# Shaping a minibinder for a CheY-like protein

Our target is a CheY-like chemotaxis protein from Paraburkholderia.

Target sequence: MTQRPPHEDEGQFALWRLKSPTSAVDSQSMVVAHAEVSVGESMALLLRLKGFVAVATSTMENLELMLEHWKPRVLLIDTRLCHADDFRFVRQAAGDAAFDGVLIVAMTNIFPEETARDIRQIGFDGLCRKPCPVWKLAEAL

Starting minibinder: SLSEDLEALIKLFEKYEEKFQKIMEKAEDTDDEEEMEEIEKEYDKLWDEYEEELKKLLKEIRRRHRRRASQ

Folding the sequences together gives this model.
């Protein structure tokens, strides 16, 4: 098997787990959880200007409160928000049927602490390397 | 206008995406550890610049929205 360098054409995004939307998810919605507030807000604004229902948050605590009664189609999470408790939320969500229709995507920098294998094993459905062109990702779905 | 805000955000992103792409090309072209460390510093610096520009642009967009709402 020929390996490709991890930051070539796949440096934008990769999805390794295909999920069909369920009736429990809002198919037009996306959530961006990003450590840098201005970056997350710019991503959500871009998505809203493209016609999606999109919000941003900068902590896992706020993200989890948001998700108690509402599930987005796509959940983009900056991996820096997950280091403190070893990705507890994502590990739990990966085994939770309530998230079966939710694409959980890691946002990583070009030189991440976690390998792509680590990200997959944690339970993410894909990754996007920062800076992530979220409007292009949303159009591809 | 909202279309002006969209254009400005995408234009700023594309400006920095091009610069990040050049950094990625440098990283693909080298196996030298010292050069890789320098490239990582260049990446971090570029990211800080991008975030600062985003902060400025978001403030400007918010001010335009407040002015329209108060008319």
């Amino acid at each position: 098997m020929t390996q490709r360098p991890p930051h070539e054409d796949e440096g934008q995004f990769a999805l390794w787990r295909l999920k069909s939307p369920t009736s429990a998810v809002d198919s037009q919605s996306m959530v961006v959880a990003h450590a840098e507030v201005s970056v997350g807000e710019s991503m959500a604004l871009l998505l809203r200007l493209k016609g999606f229902v999109a919000v941003a948050t900068s902590t896992m605590e706020n993200l989890e409160l948001m998700l108690e009664h509402w599930k987005p189609r796509v959940l983009l999470i900056d991996t820096r928000l997950c280091h403190a408790d070893d990705f507890r939320f994502v590990r739990q969500a990966a085994g939770d049927a309530a998230f079966d229709g939710v694409l959980i995507v890691a946002m990583t920098n070009i030189f991440p602490e976690e390998t792509a294998r680590d990200i997959r094993q944690i339970g993410f459905d894909g990754l996007c390397r920062k800076p992530c062109p979220v409007w292009k990702l949303a159009e591809a779905l | 206008s909202l279309s002006e805000d969209l254009e400005a955000l995408i234009k700023l992103f594309e400006k920095y995406e091009e610069k990040f792409q050049k950094i990625m090309e440098k990283a693909e072209d080298t196996d030298d550890e010292e050069e890789m460390e320098e490239i990582e510093k260049e990446y971090d610096k570029l990211w800080d610049e991008y975030e600062e520009e985003l902060k400025k642009l978001l403030k400007e967009i918010r001010r335009r929205h407040r002015r329209r709402a108060s008319q």

Every structure and binding outcome here is computed rather than measured.

## 1. F13L

We begin in the binder's first helix, where F13 rests against target P131, C132, P133 and W135. F13L is expected to reduce affinity. No reliable binding pose emerges, so we can only infer that leucine covers this proline and tryptophan patch less well than an aromatic ring.

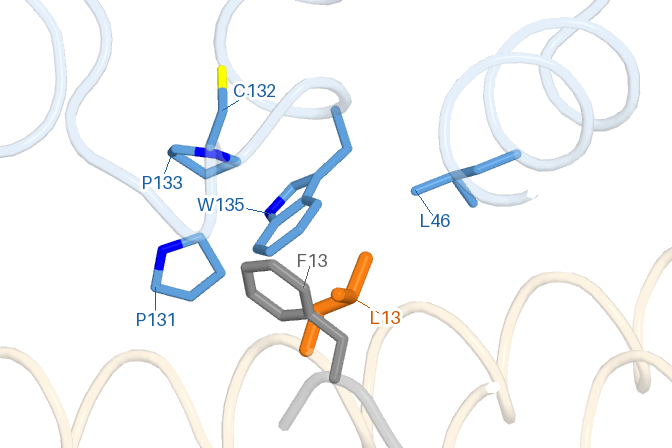
F13L, with the old side chain gray, the new one orange, and target L46, P131, C132, P133 and W135 blue. In every panel, a dashed line is a polar contact in that particular model; the text counts only contacts that most of the models share.

## 2. K55L

In the second helix, K55L replaces a lysine touching target S38. This variant is a far poorer predicted binder, with no dependable placement. Perhaps a polar neighbor like serine favors a flexible, polar-tipped partner.

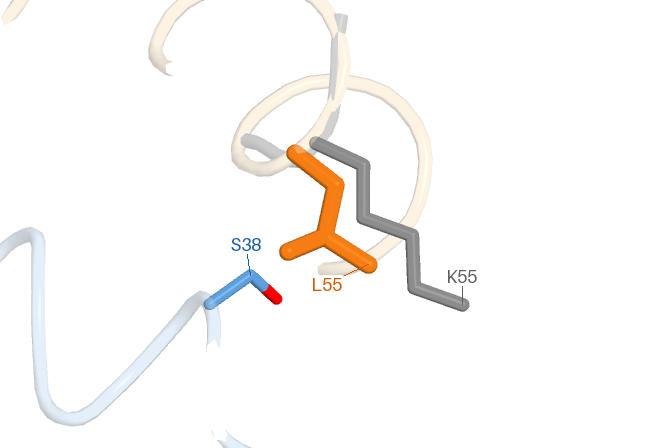
K55L near target S38, with the variant overlaid on the earlier design's pose.

## 3. L6I

Binder L6 leans on target L49, and L6I moves its branch point toward the backbone. The replacement is expected to reduce affinity. The pose is uncertain, but since the two side chains are isomers, shape probably matters here.

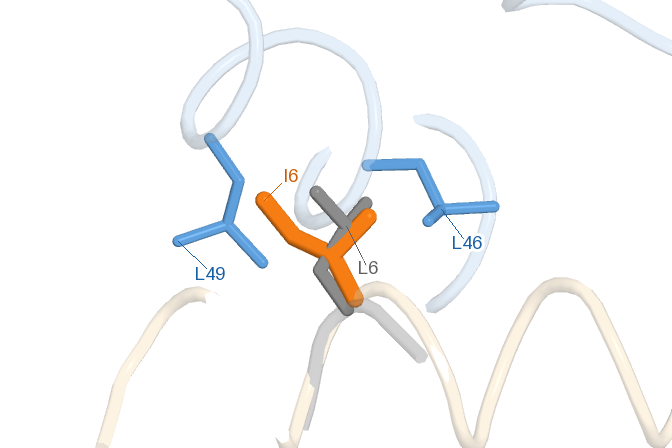
L6I beside target L46 and L49.

## 4. L6F and E51Q

Now take two replacements together. L6F enlarges the residue against target L49, while E51Q neutralizes a glutamate touching target V39 and the like-charged E36. Predicted affinity is about the same, and the starting design remains the incumbent, our best so far.

Binder F6 reaches target L46, L49 and K50; Q51 keeps target E36 but loses V39. Both replacements could be neutral, or their effects could cancel.

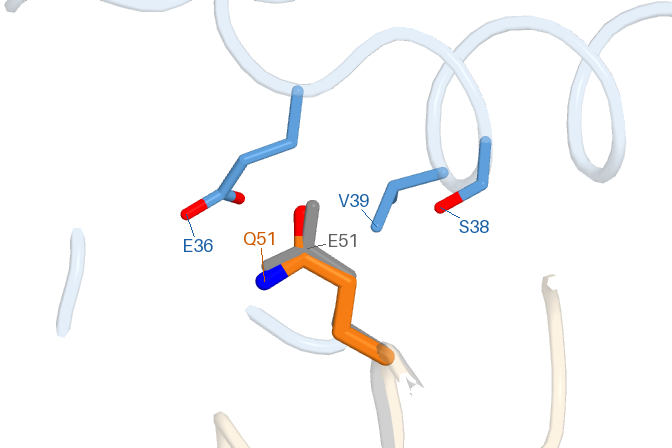
E51Q with target E36, S38 and V39.

## 5. I39L

I39L reshapes a second-helix residue lying against target F111. We get a better predicted binder, which becomes the incumbent. Yet the leucine only grazes F111, so the contacts don't explain the gain. Leucine's greater preference for helices might contribute.

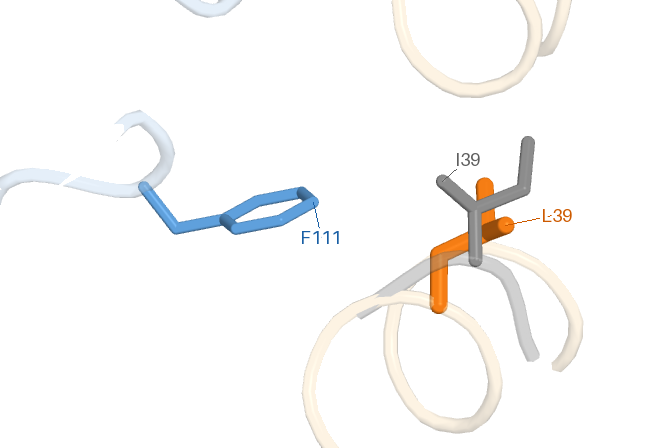
I39L beside target F111.

## 6. L2I

Near the binder's N-terminus, L2I alters another neighbor of target L49. Expected affinity hardly moves, and the incumbent stays. Isoleucine makes the same contact, suggesting that branching matters less here than at binder position 6.

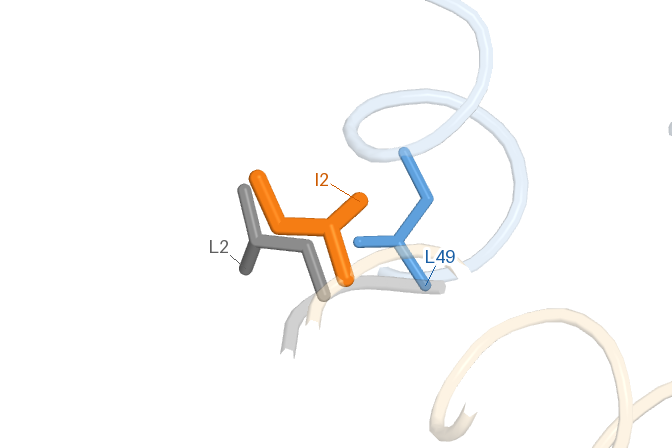
L2I beside target L49.

## 7. E40M

Binder E40 lies against target F111, and E40M gives that ring an uncharged, hydrophobic neighbor. This is expected to reduce affinity sharply, and no trustworthy pose results. The glutamate's charged end may matter in a way its ring contact doesn't reveal.

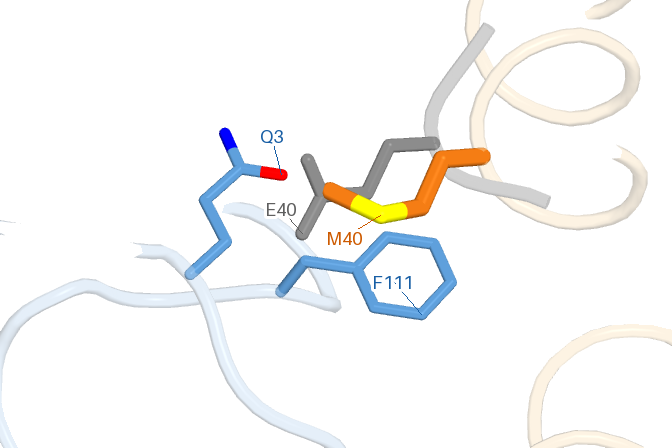
E40M with target Q3 and F111.

## 8. E40Y

What about an aromatic ring? E40Y replaces the same glutamate beside target F111. Again we have a far poorer predicted binder that cannot be placed with confidence. Two quite different replacements both remove the carboxylate, which strengthens the suspicion that it matters.

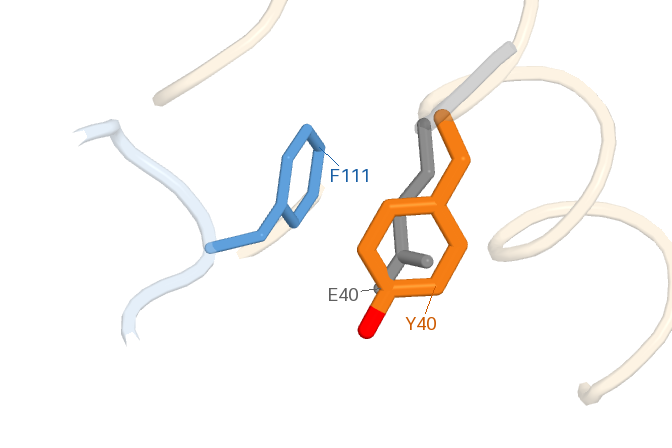
E40Y beside target F111.

## 9. M24K

In the first helix, M24K puts a positive charge where methionine touches target H7 and I110. It is expected to enhance affinity, and we carry it forward. The lysine keeps only I110 and forms no steady salt bridge, so the contacts leave the benefit unexplained.

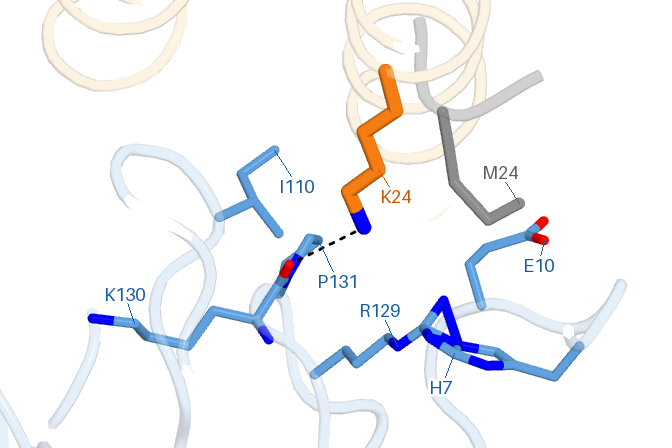
M24K among target H7, E10, I110, R129, K130 and P131.

## 10. W47V

In the incumbent, W47 spans target V39, K130 and P131. W47V shrinks it to a small, branched side chain. The result is a far poorer predicted binder, without a settled pose. Valine is probably too short to bridge these separate stretches of the target.

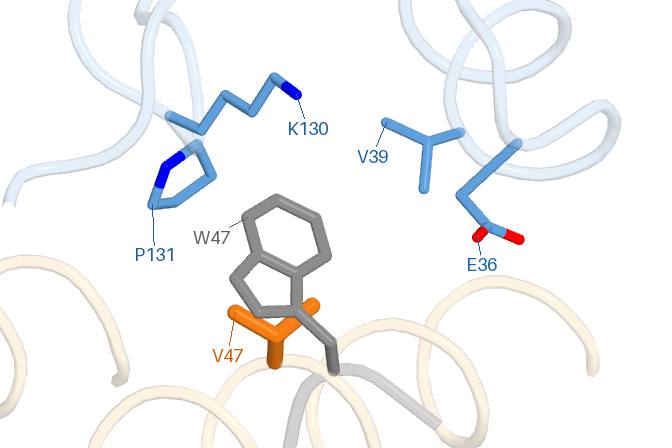
W47V with target E36, V39, K130 and P131.

## 11. L54I

L54I changes the branching of a second-helix residue meeting target S38, V39 and S42. This variant is a better predicted binder and takes over as incumbent.

Isoleucine keeps S38 and V39 but leaves S42, while binder L6 gains target L46. The new shape may let the binder sit more comfortably along this target helix.

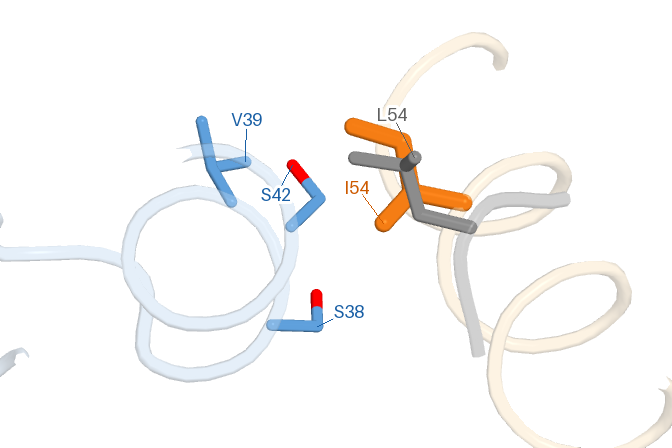
L54I against target S38, V39 and S42.

## 12. Q21D and Y43H

Q21D changes a first-helix residue with no steady target contact, while Y43H shrinks a second-helix ring touching target I110 and F111. Together they are expected to enhance affinity, so both join the incumbent.

Binder D21 still has no steady partner, and H43 retains both contacts. Elsewhere, D31 in the binder's loop gains a salt bridge to target R4, and binder K24 loses target I110. The bridge may help, but we cannot credit either replacement alone.

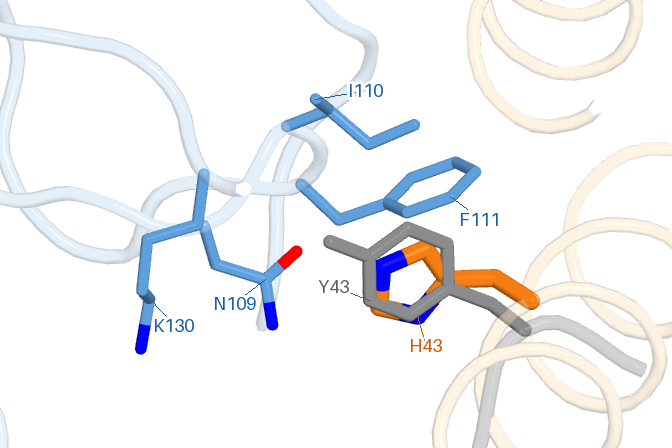
Y43H with target N109, I110, F111 and K130.

## 13. I54L

In this new background, I54L restores leucine where isoleucine touches target S38 and V39. The reversal is expected to reduce affinity greatly.

Leucine trades target S38 for S42. Far away, binder K24 and A27 lose target P5, and binder E28 loses a backbone hydrogen bond with target R4. Both directions of this swap favor isoleucine, plausibly through how it seats the helix.

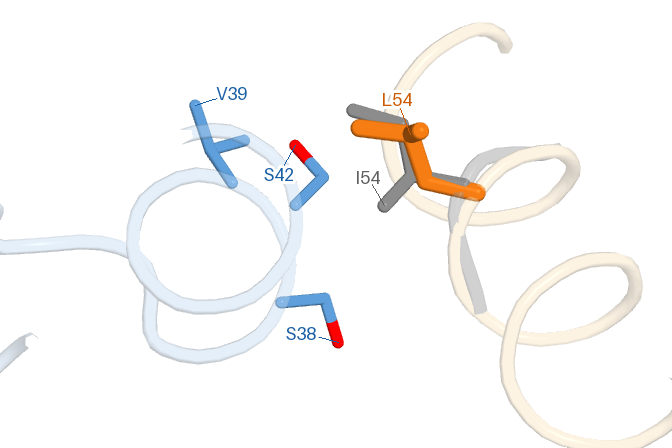
I54L against target S38, V39 and S42.

## 14. L2N and E17A

L2N makes a neighbor of target L49 polar, and E17A trims a first-helix residue that brushes target P131. As a predicted binder, the variant is about level with the incumbent, which we keep.

Both new residues preserve those contacts, and binder L39 gains target F111. Notice that the same P5 and R4 contacts vanish as in variant 13, so their loss alone probably doesn't explain that drop.

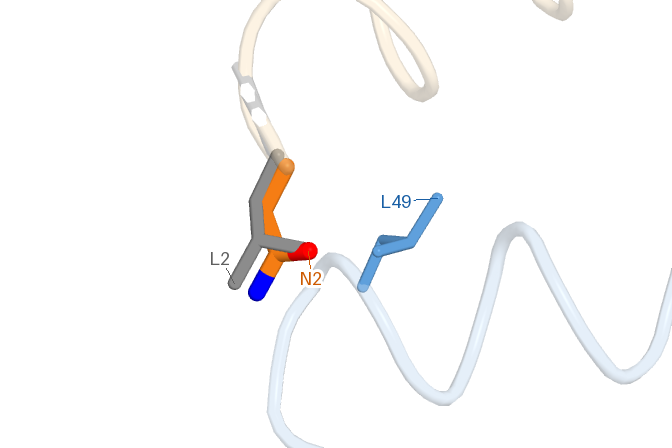
L2N beside target L49.

## 15. E51V

E51V removes the binder's negative charge beside target E36 and V39. Expected affinity is essentially unchanged, and the incumbent stands.

Valine only skims target E36, S38 and V39. Binder K24 and A27 lose target P5, and binder E28 no longer rests on target H7. As with glutamine earlier, any relief from repulsion may be offset by lost packing.

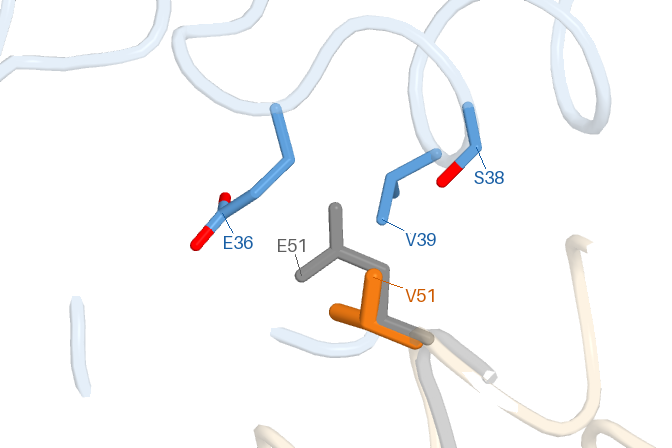
E51V with target E36, S38 and V39.

## 16. W47Y

Binder W47 now hydrogen-bonds to target E36 and lies against E36, V39, K130 and P131. W47Y offers a smaller aromatic that can also donate a hydrogen bond. It makes a far poorer predicted binder.

Tyrosine merely brushes target H34 and K130, and the interface shifts. Binder F13 loses target P133, and binder K24 and A27 lose target P5. Binder E17 and I23 pick up target Q12 and I110, respectively, while K24 approaches the target's like-charged R129. Taken with valine, this suggests that the site needs tryptophan's full reach.

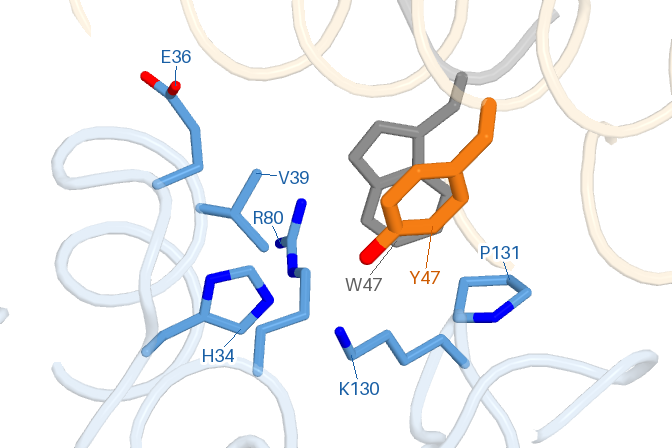
W47Y among target H34, E36, V39, R80, K130 and P131.

## 17. S3E

S3E adds a negative charge early in the first helix, where serine has no steady target contact. Predicted affinity stays about the same, so we keep the incumbent. Glutamate finds no lasting partner either, which likely explains the indifference.

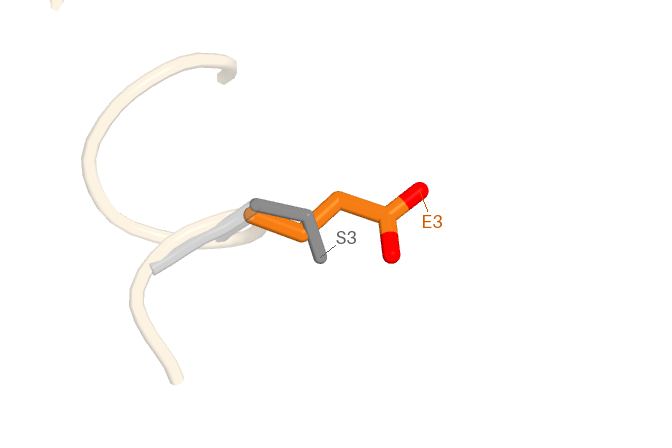
S3E, with no target residue near enough to draw.

## What the predictions favor

Our best design is variant 12, carrying Q21D, M24K, I39L, Y43H and L54I. It is a far better predicted binder than the start, with a confidently modelled interface.

Final sequence: SLSEDLEALIKLFEKYEEKFDKIKEKAEDTDDEEEMEELEKEHDKLWDEYEEEIKKLLKEIRRRHRRRASQ

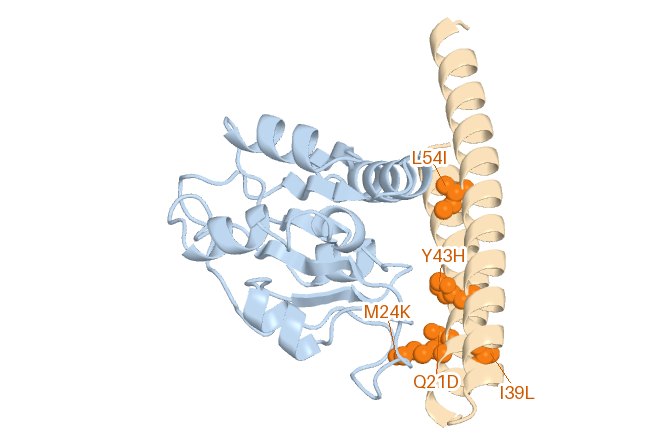
The final complex, with the target pale blue, the binder pale orange, and side chains differing from the start as orange spheres.

So what does this target want? The predictions favor two aromatic anchors on the binder: F13 against target P131 through P133 and W135, and W47 bridging target E36 and V39 to K130 and P131. Along the target's helix, binder L6, L9 and I61 cover the patch of L45, L46 and L49, while isoleucine at binder position 54 suits target S38 and V39.

Polar partners surround that core. In the final model, binder E28 makes backbone hydrogen bonds with target R4 and H7, and binder D31 and R62 form salt bridges with target R4 and E41, respectively, though none of these positions is varied. Binder E40 hydrogen-bonds to target T2 and joins binder H43 against target F111. Binder K24 and L39 are favored for less evident reasons.

Binder positions 2, 3, 17 and 51 appear tolerant of the replacements tried. To preserve predicted affinity, avoid shrinking either aromatic anchor, making E40 or K55 hydrophobic, or treating leucine and isoleucine as interchangeable: of the two, positions 6 and 39 favor leucine, and position 54 favors isoleucine.